Nanobody variants against a Pseudomonadota acetyltransferase

Target acetyltransferase: MLMIRLAVPADFSVLLSIERRAGERLRGHVAFPVFAAHGLTQDELADGVRQRRLWVVEYDDRIVIGYLLGGELDGGFHIRQMDVDPAYGRRGHGRALLRHACMVGRAEGYRQALLTTLRDVRWNAPFYRSEGFAELPIALQGEQMRAVLTHEQALGFPMHLRVAMAKPLGD

Starting nanobody (the binder), numbered sequentially along the chain: QLQLVESGGGLVQAGGSLRLSCTASGSADFMGWFRQGPGKEREFVASIKIDSGSTYYVDSVKGRFTISRDNAKNTLYLQMNSLKSEDTAVYYCAAFRLGGGRLKLHWGKGTRVTVSS

Structure prediction before any mutation:
């Protein structure tokens, strides 16, 4: 049985383990060194709990197998990071997390969800596109999205492979 | 408001050296240098993560430029050696602050570097 709930601090060690295992799927990709060097911190997870923006998915009511960290960006609902344990991958768990977070964002009055991701990784931009996200052209990017992309450039991301995406949440 | 003041730009012959400085009025989590050449978009040059000292450079400047920081003076440096005409640009200091789950980006006004051949 699949359950999505808000995270608690007791989840943090398993979330960091899931992030590490999921990140290994990018080994060989030019962006891997950036992800390997700049993982989530305990403070970021704690902020997510305090702001009610960190969700986990449990398998069989016992095993945390994935998470989604949300936020706010340019007045929209920000999908900051999402990972599913590779041992439970390709079974719709990431889709369930994303849909849950978007439902919360809509219920809280956000008109769109926003994220940045990789163009050329199957579970990145193609996945979000299948869930109703579209590329957000530079002319429609707000100041906070531009700051995120500038920061990613400075971390060493290959910016030609990085894309900002948005999904309408209203109506 | 975090303020960033650059200095050290000027005219230099190809093969020469310059050292840019950027003094920050407060703390940042991540700092870096960007540059904008004539008719070009602003591009990344080098960065440093303040807590770890980890650095990153765009490939075209590796081995020629060195980013560093004096924490006591809250000052970021860019030592530029073996300068080329393609390094001609306005150089901007950037600082990133994380607060309340949000990223804030601050820019300096820039300092001009001209490399003559």
């Amino acid at each position: 049985m699949l359950m999505i709930r808000l995270a608690v601090p007791a989840d943090f060690s398993v979330l960091l383990s899931i992030e590490r295992r999921a990140g290994e799927r990018l080994r060989g990709h030019v962006a891997f060194p950036v992800f390997a060097a700049h993982g989530l911190t305990q403070d970021e997870l704690a902020d997510g709990v305090r702001q009610r923006r960190l969700w986990v998915v449990e398998y069989d009511d016992r095993i945390v197998i994935g998470y989604l960290l949300g936020g706010e960006l340019d007045g929209g609902f920000h999908i900051r990071q999402m990972d599913v344990d590779p041992a439970y991958g390709r079974r719709g768990h990431g889709r369930a997390l994303l849909r849950h977070a978007c439902m919360v964002g809509r219920a809280e009055g956000y008109r769109q969800a926003l994220l940045t991701t990789l163009r050329d990784v199957r579970w990145n931009a193609p996945f979000y596109r299948s869930e109703g996200f579209a590329e957000l052209p530079i002319a429609l990017q707000g100041e906070q999205m531009r700051a995120v992309l500038t920061h990613e450039q400075a971390l060493g991301f290959p910016m030609h492979l990085r894309v900002a995406m948005a999904k309408p949440l209203g109506d | 408001q975090l303020q960033l003041v650059e200095s050290g730009g000027g005219l230099v012959q190809a093969g020469g050296s310059l050292r840019l400085s950027c003094t920050a009025s407060g703390s940042a989590d991540f700092m870096g240098w960007f540059r904008q050449g004539p008719g070009k978009e602003r591009e990344f040059v080098a960065s440093i993560k303040i807590d770890s000292g980890s650095t990153y450079y765009v490939d075209s400047v590796k081995g020629r430029f060195t980013i560093s920081r004096d924490n006591a003076k809250n000052t970021l440096y860019l030592q530029m050696n073996s300068l080329k005409s393609e390094d001609t640009a306005v150089y901007y200091c950037a600082a990133f602050r994380l607060g309340g789950g949000r990223l804030k980006l601050h820019w300096g006004k820039g300092t001009r570097v001209t490399v003559s051949s």

All structures and binding effects here are computed predictions, and none is measured.

Trial 1 makes the binder change F96I, a large predicted loss. F96 rests against the target's helical residues T150 and H151, whereas the I96 variant has no reliable placement on the target. Isoleucine is also hydrophobic, so the ring's size and flat shape probably matter.

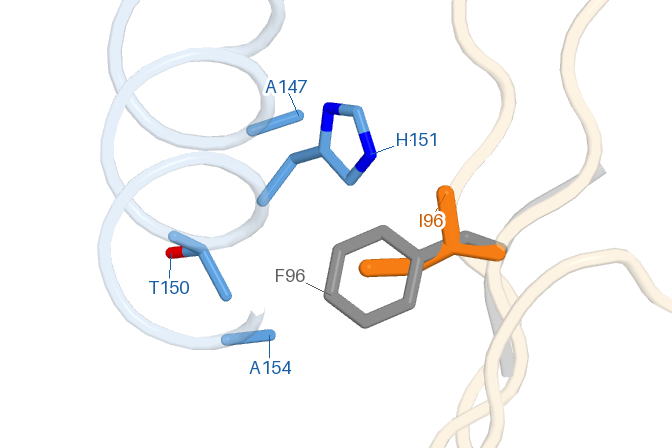
F96I, with the old side chain gray, the new one orange, and target residues A147, T150, H151 and A154 blue. Here and below, any dashes link polar atoms that lie close in one sampled model; the text follows the consensus of the predictions, so the two can differ.

In trial 2, L105M comes out far behind in the prediction. Binder L105 lies against target A147 and T150, about a helical turn apart. With methionine the binding arrangement becomes uncertain. A flexible, unbranched chain may fit this spot less well than leucine.

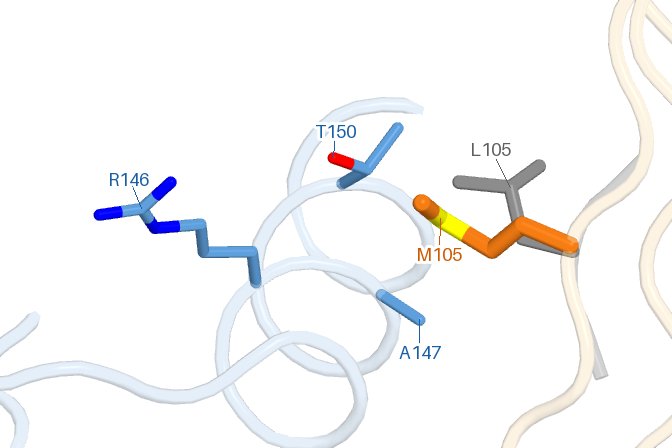
L105M laid onto the earlier design's pose, with target R146, A147 and T150.

Trial 3, L103P, is expected to hurt badly. Binder L103 touches target V148 and H151, and the variant cannot be placed with confidence. Proline has less reach and restricts the backbone, either of which could disturb this binder loop.

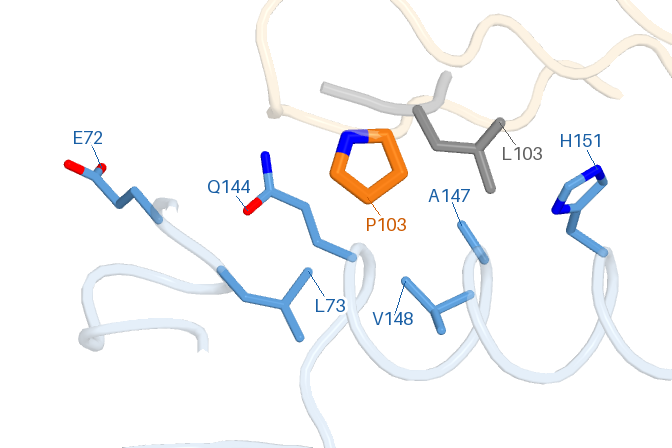
L103P with target E72, L73, Q144, A147, V148 and H151.

Trial 4 tries F96H and gives a large predicted loss. The binder's F96 contacts with target T150 and H151 give way to an uncertain complex. Histidine keeps a flat ring but is smaller and more polar, which suggests that aromaticity alone is not enough.

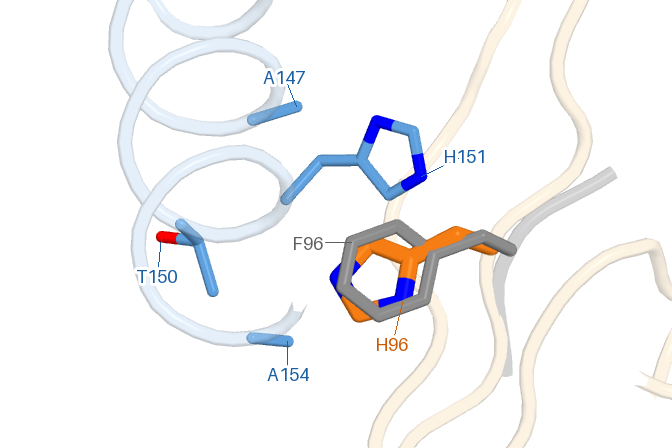
F96H laid onto the earlier design's pose, with target A147, T150, H151 and A154.

With G101E, trial 5 falls far behind in the prediction. Binder G101 only grazes target D47 and R80, and no dependable arrangement emerges for E101. Repulsion from D47 or reduced backbone freedom could contribute, but these faint contacts do not settle the cause.

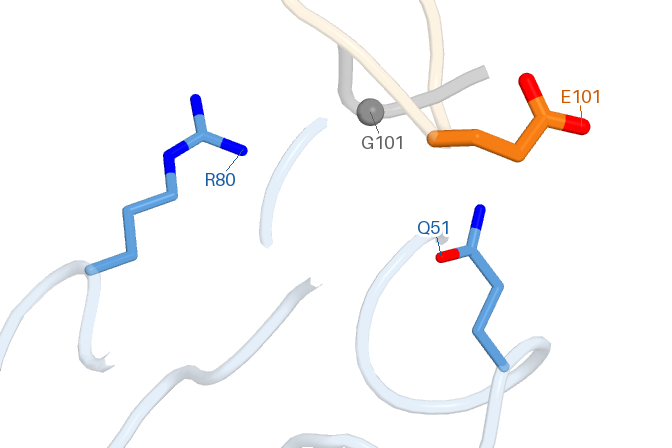
G101E with target Q51 and R80.

Trial 6 makes Y56T, which is expected to hurt considerably. Binder Y56 lies against G156 in a target loop, while the threonine variant has no clear placement. Glycine leaves its backbone accessible to a broad ring, and threonine may be too short to reach it.

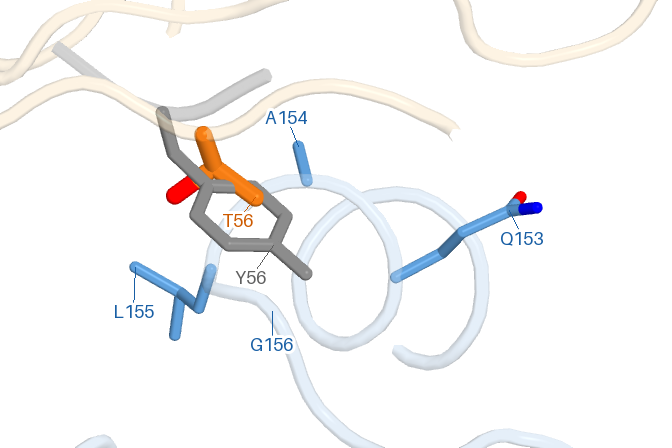
Y56T with target Q153, A154, L155 and G156.

Trial 7 makes L98W, a large predicted gain. Binder L98 has no consistent target contact, but W98 reaches H78 and R80 on a target strand. Its broad indole ring plausibly suits the flat groups of histidine and arginine. Elsewhere, binder G101 gains a hydrogen bond from backbone to backbone with target E72, and binder Y56 and L103 pick up target L155 and A147, respectively. L98W enters the working design.

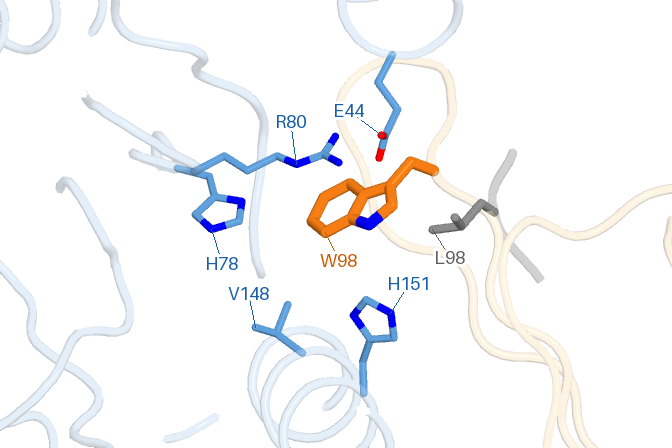
L98W with target E44, H78, R80, V148 and H151.

In trial 8, F96L comes out far behind the new working design in the prediction. Where binder F96 covers target T150 and H151, leucine leaves the complex poorly defined. As with isoleucine, an aliphatic chain seems unable to replace the phenyl ring, even with binder W98 present.

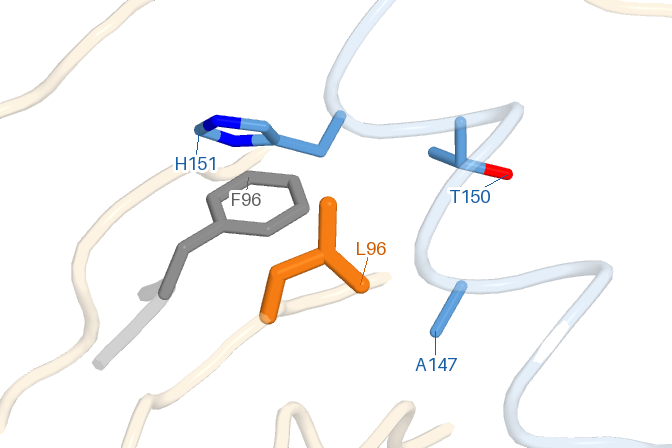
F96L with target A147, T150 and H151.

Trial 9, W98Y, brings a large predicted loss. Binder Y98 touches target H151 instead of H78 and R80. Backbone hydrogen bonds from binder G100 and G101 to target D47 disappear, as does the G101 bond to target E72. The smaller ring apparently fails to hold the loop in the same position.

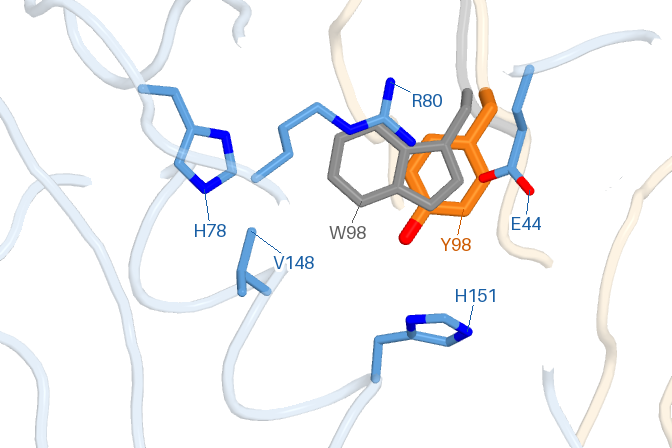
W98Y with target E44, H78, R80, V148 and H151.

Trial 10 tries S54V, which is expected to help. Binder S54 only brushes target A37 and H38, whereas V54 settles against H38. Valine's methyl groups probably offer this loop histidine a better packing surface than serine does. The working design now carries S54V and L98W.

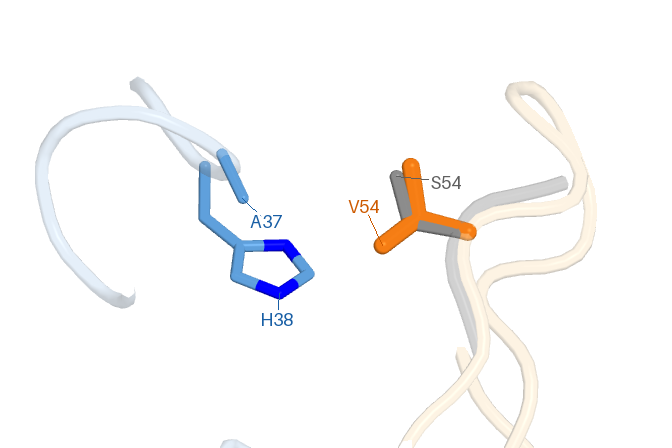
S54V with target A37 and H38.

In trial 11, F30T comes out ahead in the prediction. Binder F30 touches target H151, A154 and L155. T30 keeps only H151 but adds a hydrogen bond to it, while binder K49 takes up L155 and binder F96 takes up A154. The benefit may come from the new polar bond, the room left for neighbors, or both. F30T joins the working design.

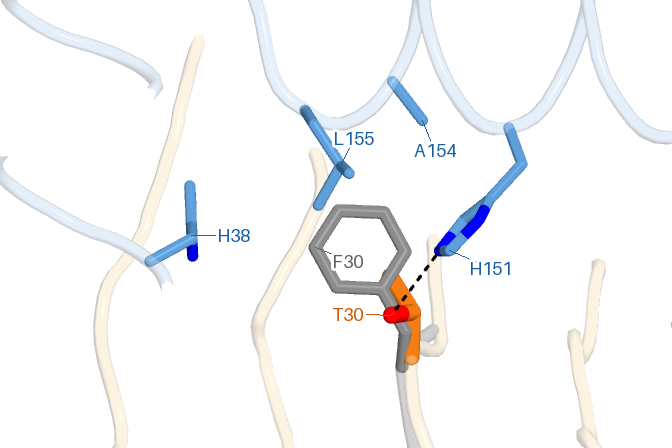
F30T with target H38, H151, A154 and L155.

Trial 12 makes G101Q, a predicted loss. Binder Q101 keeps the backbone bond to target E72, hydrogen bonds to target Q51 and R53, and touches target G71. However, binder positions 100 and 101 lose their backbone bonds to target D47, and binder W98 loses target H78. The new contacts seem to come at the cost of a better loop arrangement.

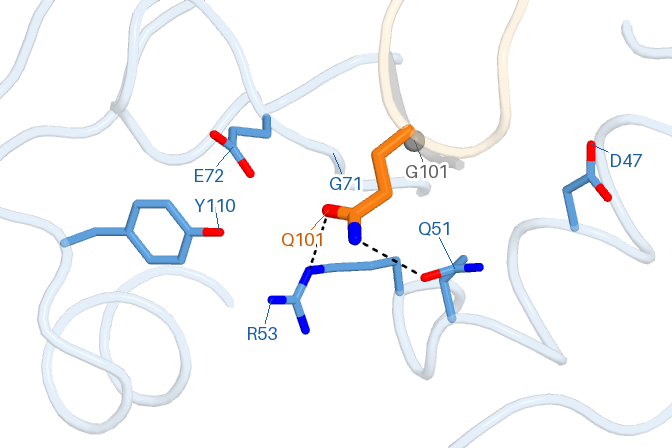
G101Q with target D47, Q51, R53, G71, E72 and Y110.

Trial 13, L103I, leaves the prediction about level. Binder I103 keeps target V148 and trades H151 for Q144 and A147, while binder W98 adds a contact with V148. These shifts along the helix appear to balance, and the working design keeps L103.

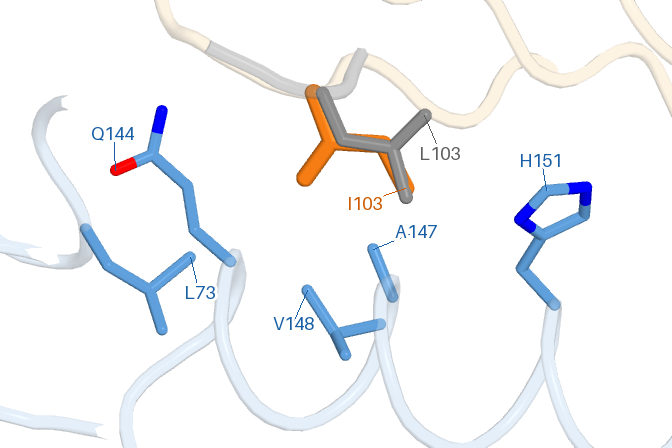
L103I with target L73, Q144, A147, V148 and H151.

In trial 14, W98D is expected to hurt. Binder D98 forms a salt bridge with target R80 in place of tryptophan's packing against H78 and R80. As with tyrosine, the backbone bonds linking binder G100 and G101 to target D47, and G101 to target E72, are lost. Charge pairing apparently cannot make up for the large ring and the loop position it supports.

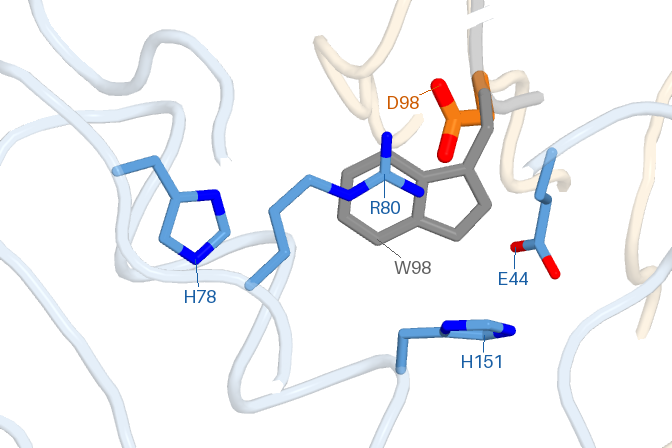
W98D with target E44, H78, R80 and H151.

Trial 15 applies F96H to the current working design and again gives a large predicted loss. Binder H96 touches target H151 and hydrogen bonds to its backbone, but lacks phenylalanine's contacts with T150 and A154. Although binder W107 picks up T150, broad nonpolar coverage from position 96 seems to be worth more.

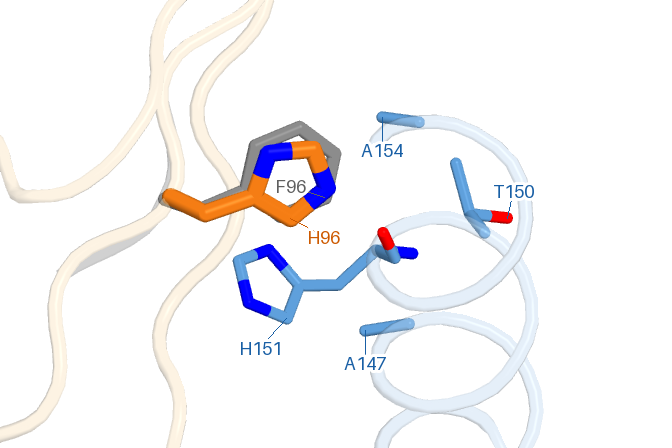
F96H with target A147, T150, H151 and A154.

With L103F, trial 16 is roughly a tie in the prediction. Binder F103 retains leucine's contacts with target V148 and H151 and adds A147. The site seems to accept extra hydrophobic bulk without rewarding it, so L103 stays.

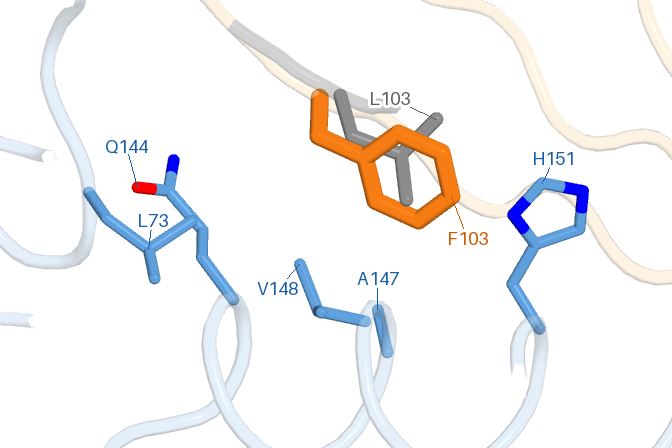
L103F with target L73, Q144, A147, V148 and H151.

Trial 17 tries G99A, with essentially no predicted effect. Glycine and alanine at this binder position both only skim target D47, so the added methyl probably has little to engage. The working design keeps G99.

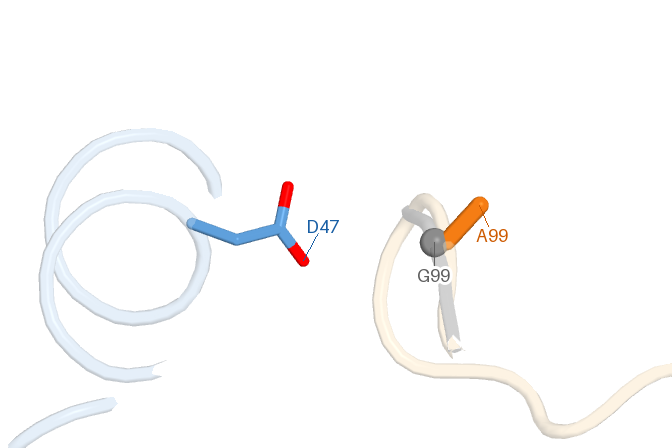
G99A with target D47.

The best design overall carries F30T, S54V and L98W, and comes out far ahead of the start in the prediction: QLQLVESGGGLVQAGGSLRLSCTASGSADTMGWFRQGPGKEREFVASIKIDSGVTYYVDSVKGRFTISRDNAKNTLYLQMNSLKSEDTAVYYCAAFRWGGGRLKLHWGKGTRVTVSS

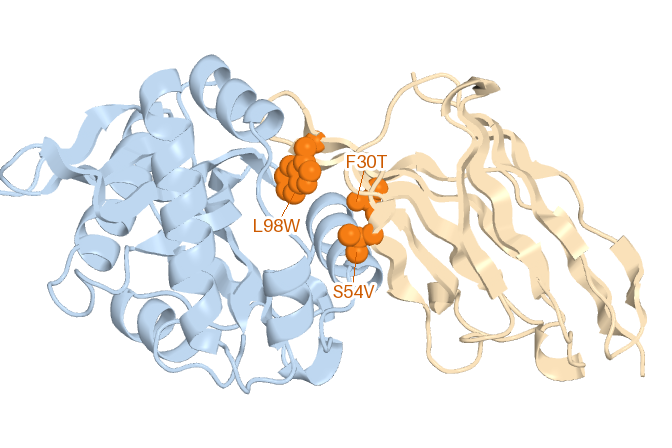
The whole final complex, with the target pale blue, the binder pale orange, and the side chains changed by F30T, S54V and L98W as orange spheres.

The predictions favor a binder that covers the target's helical face from A147 to L155 with well-fitted nonpolar side chains. That means phenylalanine at binder position 96 and leucine at 105, with tyrosine at 56 reaching target L155 and G156. Position 103 accepts leucine, isoleucine or phenylalanine about equally. At 30, a threonine that hydrogen bonds to target H151 is preferred to phenylalanine, and at 54, valine against target H38 is preferred to serine. Binder F34, F44 and S47 also meet the helix, and binder R102 forms a salt bridge with target E72, but their contributions are untested.

On the target's strands, the predictions favor tryptophan at binder position 98 against H78 and R80, with glycine at 101 in a loop whose backbone bonds to target D47 and E72. They argue against isoleucine, leucine or histidine at 96, methionine at 105, proline at 103, threonine at 56, leucine, tyrosine or aspartate at 98, and glutamate or glutamine at 101. A new hydrogen bond or salt bridge is not expected to help if it costs the ring at 96 or 98, or the loop's backbone bonds.